A leucine on a surface loop of 5-hydroxyisourate hydrolase from Bdelloidea stands out at the site considered here, where aromatic and aliphatic side chains of a 90-residue minibinder gather around it. All structures and binding outcomes below are computational estimates, and none has been measured.

Target sequence: MAKTLTTHILDLSCGRPAANVPVRVENFINGEWILMPTTATKTNDDGRAFDLVPIEKWQPGRWRLIFDIDSYMPDGFFPSVTIEFCTKDTAHYHVPLLLNKFGYSTYRGS

Starting binder: GRARVTIGAFPLDDGSYLVYVLIEIEGSARILVAIVRSPRPSPLVFTDVRGEIVEEDVRREVERASRKFPALEFDLDARDGRYTLRVSRR

Backbone model:
């Protein structure tokens, strides 16, 4: 249906998606980070999380994705990864995480 | 130390591929990424500044990736510690 924010975690060390990784989304509103209510709290078997922000709260603004890496990759360098970004409209935004034990990358995908 | 080189890809929803080179050494990593969607080759370029990359390891990874992802073509040029991996979508 209408998409707001999605992510995809790819484990580059093994070439597989990262399943069951907890994900949270926060919106920066009036000087505070406000946690978004979401039905998806972990990535699925394909390493994806959908519907991270309810459509009624999806607005241009300052956002961050917070990934709990420690539950997935406890022997890595990062206990968590936070990706802050801005949106300019209510279109769909896809923000994937390319992950390995000692590094990560992100970008705006499709 | 000797770097571990991984070359891999993920099919994306629109029919393109996210292609990557991961170079891991002693608690650190370098990552190169390209989105490959057409027969026009996309280059991924990396340099072995410290002599940690074994060319044969890279060539084996290219062969593995070529077999695993038949929709992609890989072409490696390796000269003087500089590697250019050109990747295209069939």
């Amino acid at each position: 249906m209408a998409k707001t924010l999605t992510t995809h975690i790819l484990d580059l060390s093994c070439g597989r998606p990262a399943a069951n990784v907890p994900v949270r989304v926060e919106n920066f509103i009036n000087g505070e980070w406000i946690l978004m209510p979401t039905t998806a709290t972990k990535t699925n078997d394909d390493g994806r999380a959908f519907d991270l922000v309810p459509i009624e709260k999806w607005q241009p603004g300052r956002w961050r994705l917070i990934f709990d890496i420690d539950s997935y990759m406890p022997d890595g360098f990062f206990p968590s990864v936070t990706i802050e970004f801005c949106t300019k409209d209510t279109a769909h935004y896809h923000v994937p995480l390319l992950l390995n034990k000692f590094g990560y990358s992100t970008y705006r995908g499709s | 130390g000797r770097a571990r080189v991984t070359i891999g890809a993920f099919p994306l929803d629109d029919g393109s591929y996210l292609v990557y080179v991961l170079i891991e050494i002693e608690g650190s990593a370098r990552i190169l990424v390209a989105i490959v969607r057409s027969p026009r080759p996309s280059p991924l370029v990396f340099t072995d500044v410290r002599g940690e990359i074994v060319e044969e390891d890279v060539r084996r990874e290219v062969e593995r990736a070529s077999r695993k992802f038949p929709a992609l073509e890989f072409d490696l040029d390796a000269r003087d510690g500089r590697y250019t991996l050109r990747v295209s979508r069939r």

That leucine is target L12, and it meets binder F10, Y20, L22 and I31, with Y20 also hydrogen bonding to its backbone. Binder L18 and V33 rest on target L98, and binder D13 forms a salt bridge with target R48. Each step mutates the current lead, the best design so far.

## Step 1: L18V

L18V may make the binder less potent than the starting design. Binder L18, on strand 2, lies against target L98 and Y107, whereas the valine variant has no reliably predicted pose. Valine is a carbon shorter and probably gives up packing that this design needs. The starting design remains the lead.

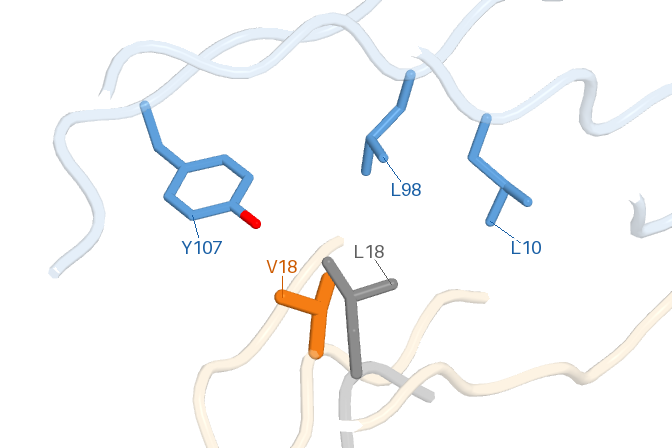
Binder L18V beside target L10, L98 and Y107, with the old side chain gray, the new one orange and target residues blue. Each close-up shows one of several predicted models, with close polar atoms joined by dashes; only those that persist from model to model count as bonds in the text.

## Step 2: L18I+Y20Q+I31R

Given L18I+Y20Q+I31R, the model expects greatly diminished binding. In the lead, binder Y20 and I31 flank target L12, and I31 also reaches target G103 and Y104. The variant cannot be placed with confidence. Polar glutamine and charged arginine are plausibly poor neighbors for a leucine, though reshaping binder L18 may also contribute. The set is dropped.

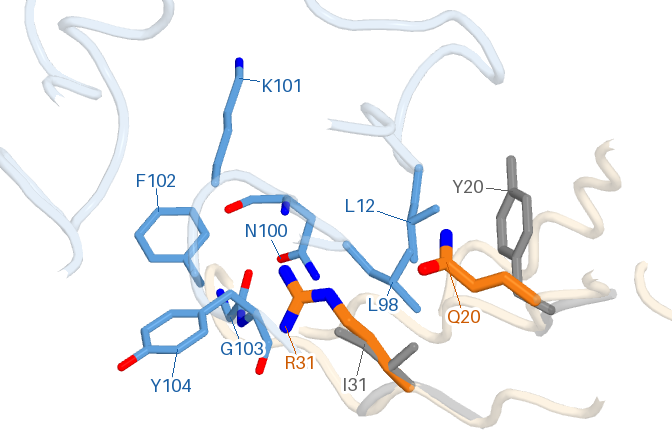
Binder I31R and Y20Q, laid onto the earlier pose, near target L12, N100, G103 and Y104.

## Step 3: T47V

With T47V, the binder is predicted to outperform the current lead. Position 47, on binder strand 4, makes no lasting target contact as either threonine or valine, so the interface does not explain the gain. V47 is carried forward.

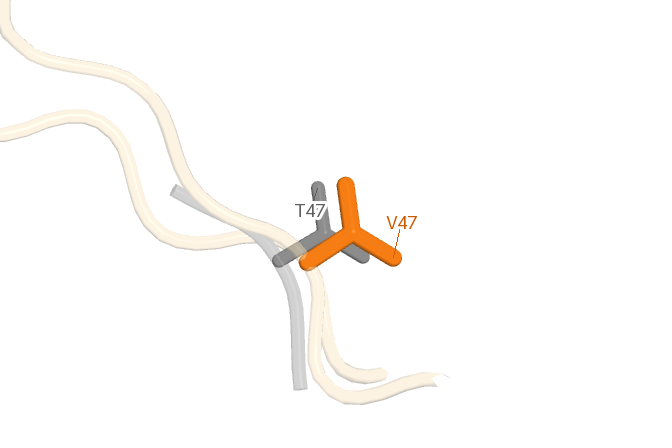
Binder T47V, with no target residue near enough to draw.

## Step 4: V33H

V33H may render the binder more potent in the model. On strand 3, valine touches only target L98, while histidine keeps that contact and extends to target Y107. Its longer, flat side chain seems suited to spanning the leucine and the aromatic ring. H33 joins the lead.

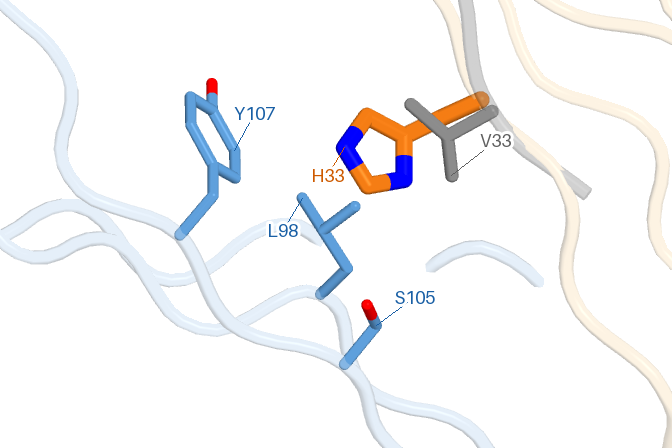
Binder V33H with target L98, S105 and Y107.

## Step 5: H33P+P39A

For H33P+P39A, the expectation is weaker binding. Proline at binder position 33 still meets target L98 but loses Y107, and it lacks the backbone NH used in strand pairing. Binder loop position 39 stays off the target either way. H33P is the likelier cause, although the pair does not isolate it, and neither is kept.

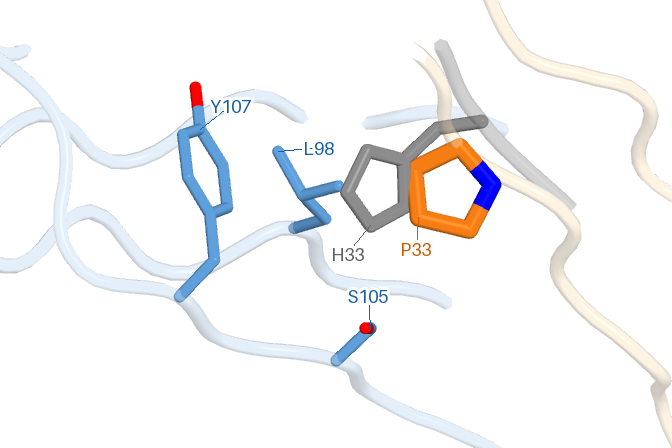
Binder H33P with target L98, S105 and Y107.

## Step 6: F10V+L18A+I31V

The F10V+L18A+I31V variant falls far behind the current lead in predicted binding. Binder F10 normally covers target L10, L12, G15 and R16, while L18 covers target L98 and Y107, and I31 adjoins target L12. With all of them shortened, no dependable pose emerges, probably because too much hydrophobic surface disappears at once. The lead stands.

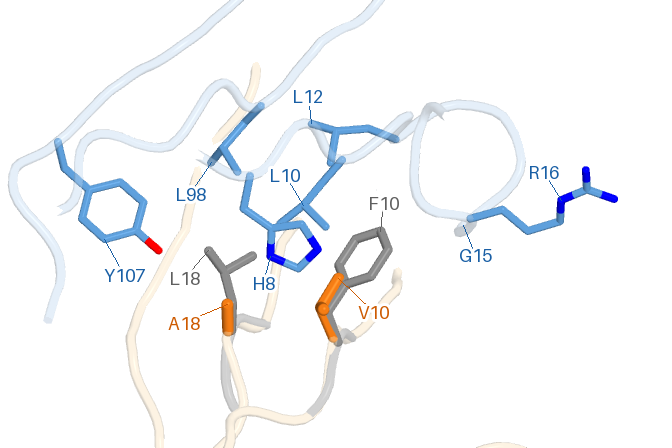
Binder F10V and L18A, laid onto the earlier pose, near target L10, L12, R16, L98 and Y107.

## Step 7: E24H+I35R

E24H+I35R is predicted to leave the binder much less potent. In the lead, binder E24 hydrogen bonds to target N100, and binder I35 sits against target Y107. The variant's placement is uncertain. Histidine may fail to reproduce glutamate's bond, and arginine may fit poorly where a compact hydrophobic group sits. Both are discarded.

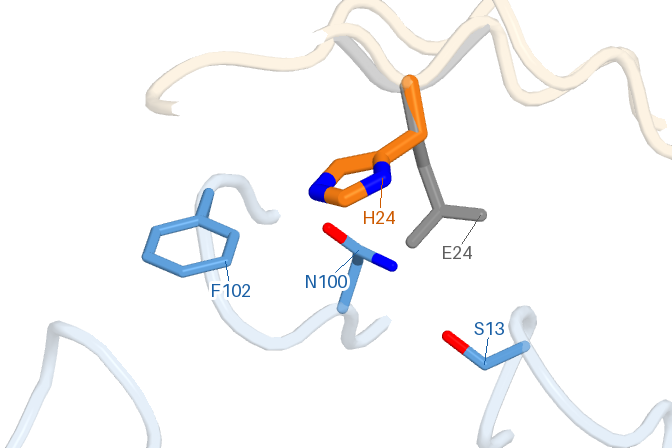
Binder E24H, laid onto the earlier pose, near target S13, N100 and F102.

## Step 8: R4M+F10I+D13E

Given R4M+F10I+D13E, computed binding drops sharply. Binder I10 retains target L10 but loses the ring's contacts with L12, G15 and R16, and binder Y20 loses its hydrogen bond. Binder E13 preserves the salt bridge to target R48, and M4 gives up only a glancing contact with target S13. This points toward the missing phenylalanine without proving it responsible. The lead is unchanged.

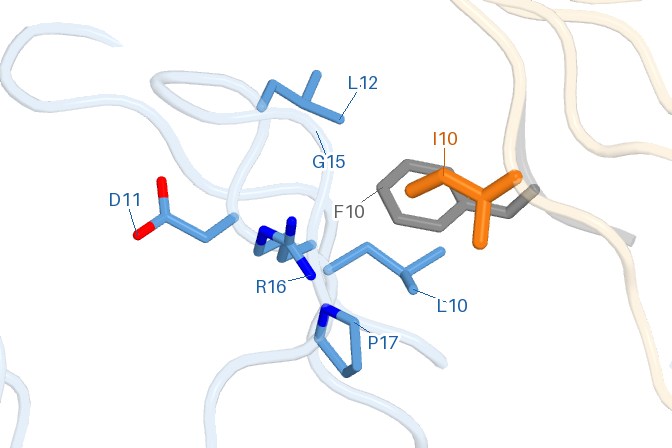
Binder F10I with target L10, L12, G15 and R16.

## Step 9: L12E+L18V

Carrying L12E+L18V, the binder is modelled to outperform the current lead. The binder's own L12 has no stable partner, but glutamate there hydrogen bonds to target Y107, and binder D14 gains a bond to target S110. Binder V18 keeps Y107 and releases L98. Since L18V alone is unfavorable in step 1, the new polar contacts, or the H33 acquired since, may compensate. Both mutations are carried forward.

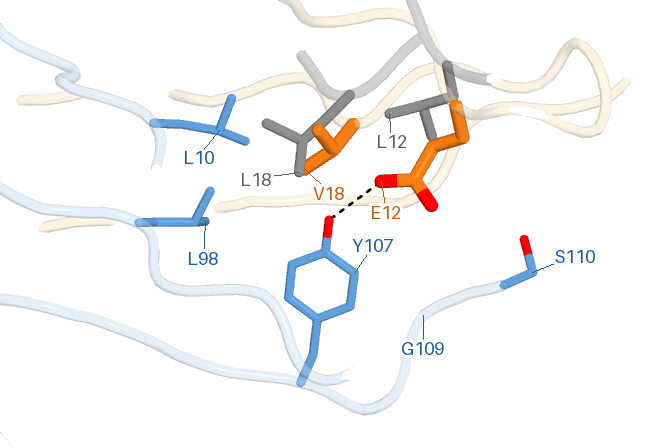
Binder L18V and L12E with target L98, Y107 and S110.

## Step 10: V47T

V47T is expected to leave the binder about equally potent. Neither residue engages the target. Undoing step 3 costs little here, which suggests that the earlier gain depends on the surrounding sequence or reflects variation between predictions. The lead keeps V47.

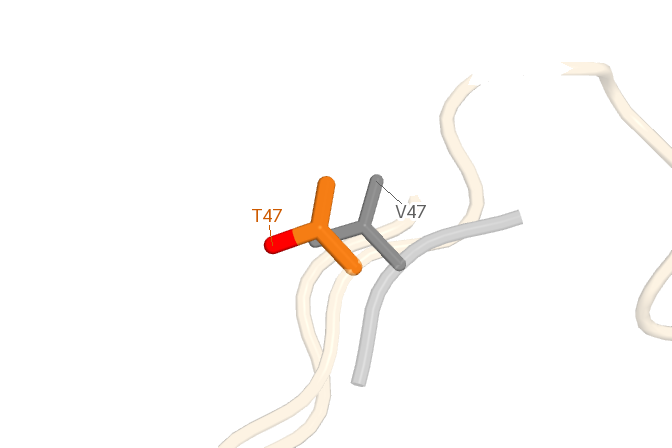
Binder V47T, with no target residue close enough to show.

## Step 11: D75E

With D75E, the model expects essentially unaltered binding. This position on binder strand 5 has no persistent target contact before or after, and the mutation keeps the negative charge while adding a methylene group. D75 stays.

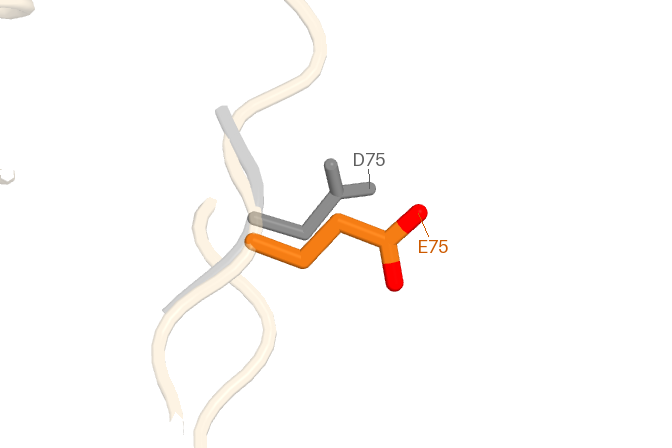
Binder D75E, with no target residue within drawing range.

## Step 12: E12L+H33V

E12L+H33V underperforms the current lead by a wide predicted margin. These reversions remove binder E12's hydrogen bond to target Y107 and the H33 ring that spans target L98 and Y107, and no convincing pose remains. The result echoes step 1: binder V18 seems to need support from at least one of these residues. The lead retains both.

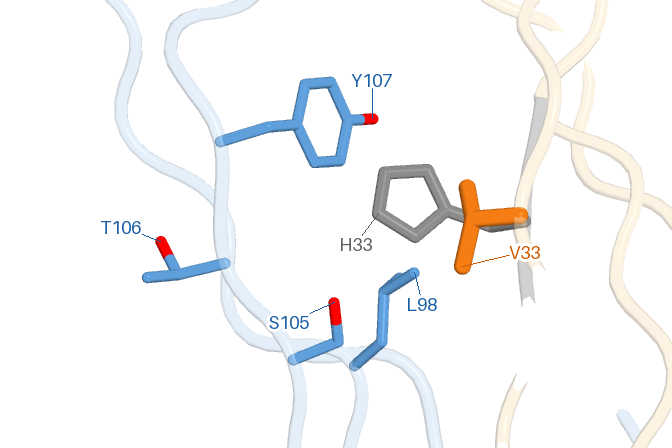
Binder H33V with target L98, S105, T106 and Y107.

## Step 13: I25Y+G27R+V47T

I25Y+G27R+V47T may, by prediction, make the binder more potent. Binder positions 25 and 47 have no steady target partner in either form, and loop position 27 only grazes target F102 as glycine or arginine. Elsewhere, binder E12 gains a hydrogen bond to the backbone of target S110. A small shift in seating is possible, but the mutated residues' own contacts do not explain the gain. All three enter the lead.

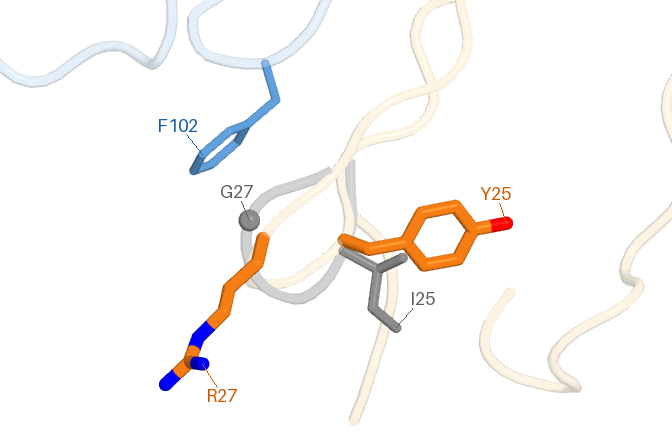
Binder G27R and I25Y with target F102.

## Step 14: E12W

Given E12W, expected binding is much diminished. Tryptophan lies against target H8, P96 and Y107 and still hydrogen bonds to Y107, while binder R27 settles onto target F102. However, the bond to the S110 backbone is gone. S110 ends the target chain, and a flexible polar partner may suit this region better than a bulky ring, despite the added packing. E12 stays.

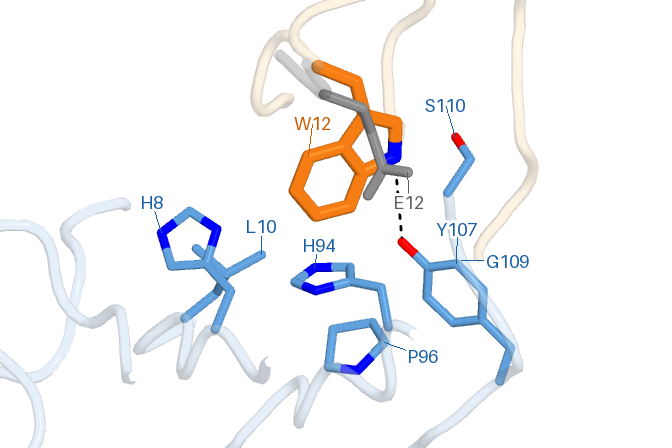
Binder E12W with target H8, P96, Y107 and S110.

## Step 15: E12Q+L22I

In the model, E12Q+L22I performs far below the current lead. Binder Q12 holds the target S110 backbone but loses the bond to Y107. Binder I22 keeps target L12 and N100 but loses S13, and the bonds from binder Y20 to target L12 and binder E24 to target S13 also vanish. The lost charge, the branching of isoleucine near the backbone, or both could be responsible. Neither is adopted.

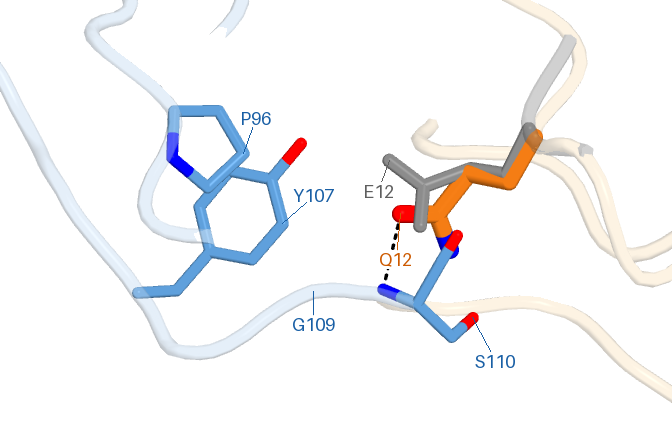
Binder E12Q with target P96, Y107, G109 and S110.

## Step 16: H33A

H33A is predicted to render the binder less potent. In the current lead, binder H33 contacts target L98 and Y107 and hydrogen bonds to target S105, whereas alanine only brushes L98. As with valine and proline, the replacement seems to lack histidine's combination of reach and polarity. H33 is retained.

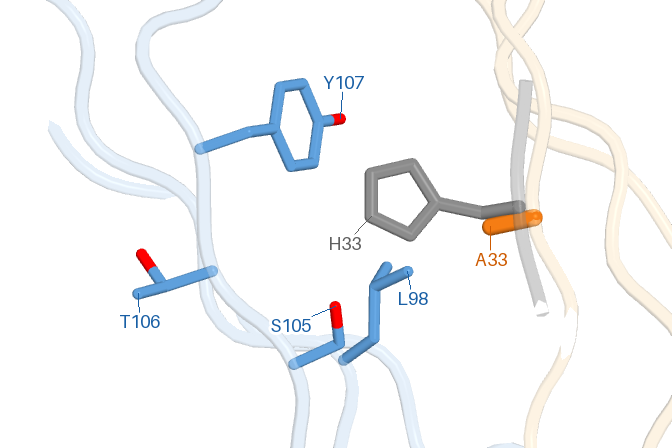
Binder H33A with target L98, S105, T106 and Y107.

## Step 17: T6L

For T6L, the model anticipates about the same binding. On strand 1, binder T6 skims target L12 and S13, and leucine makes fuller contact with S13. Meanwhile binder L22 loses S13 and Y20 loses its bond to the target backbone, so gain and loss may cancel. The lead keeps T6.

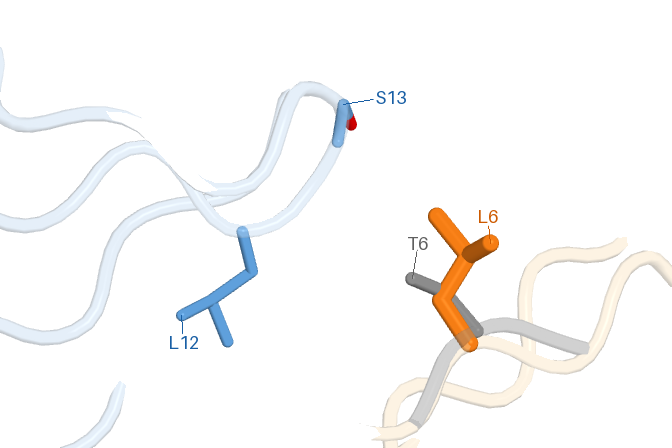
Binder T6L with target L12 and S13.

## The resulting design

The best design is the lead from step 13, which is predicted to bind far better than the start, with a confidently modelled interface. It carries L12E+L18V+I25Y+G27R+V33H, position 47 having returned to threonine.

Final binder: GRARVTIGAFPEDDGSYVVYVLIEYERSARILHAIVRSPRPSPLVFTDVRGEIVEEDVRREVERASRKFPALEFDLDARDGRYTLRVSRR

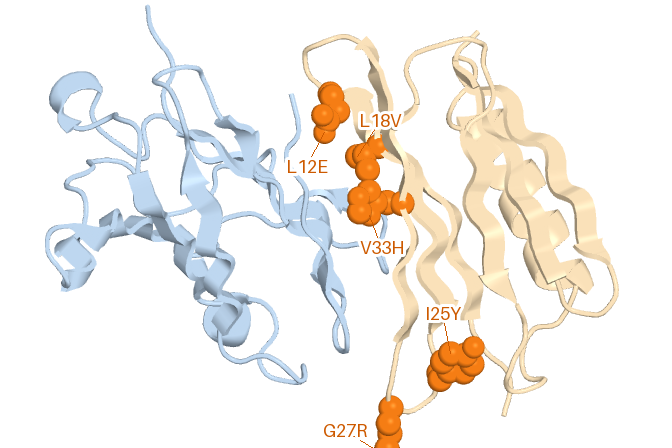
The final complex, with the target pale blue, the binder pale orange and side chains that differ from the start as orange spheres.

The predictions favor a hydrophobic core bordered by well-placed hydrogen bonds. Around target L10 and L12, that means aromatic residues at binder positions 10 and 20 and aliphatic ones at 22 and 31, although these are tested only in combined mutations. Beside them, binder E24 bonds to target S13 and N100.

Around target Y107, the favored residues are histidine at binder position 33, which also reaches target L98 and S105, and glutamate at 12, which links Y107 to the S110 backbone. Binder V18 and I35 add nonpolar contact, with the short valine tolerated only in designs that have E12 and H33. At the rim, acidic binder D14 meets target S110, and D13 now pairs with target K3.

The predictions disfavor shrinking several core side chains together, making the core polar, shortening residue 33 or placing a bulky ring at binder position 12. Extra packing brings no predicted benefit in the steps where it costs an existing hydrogen bond.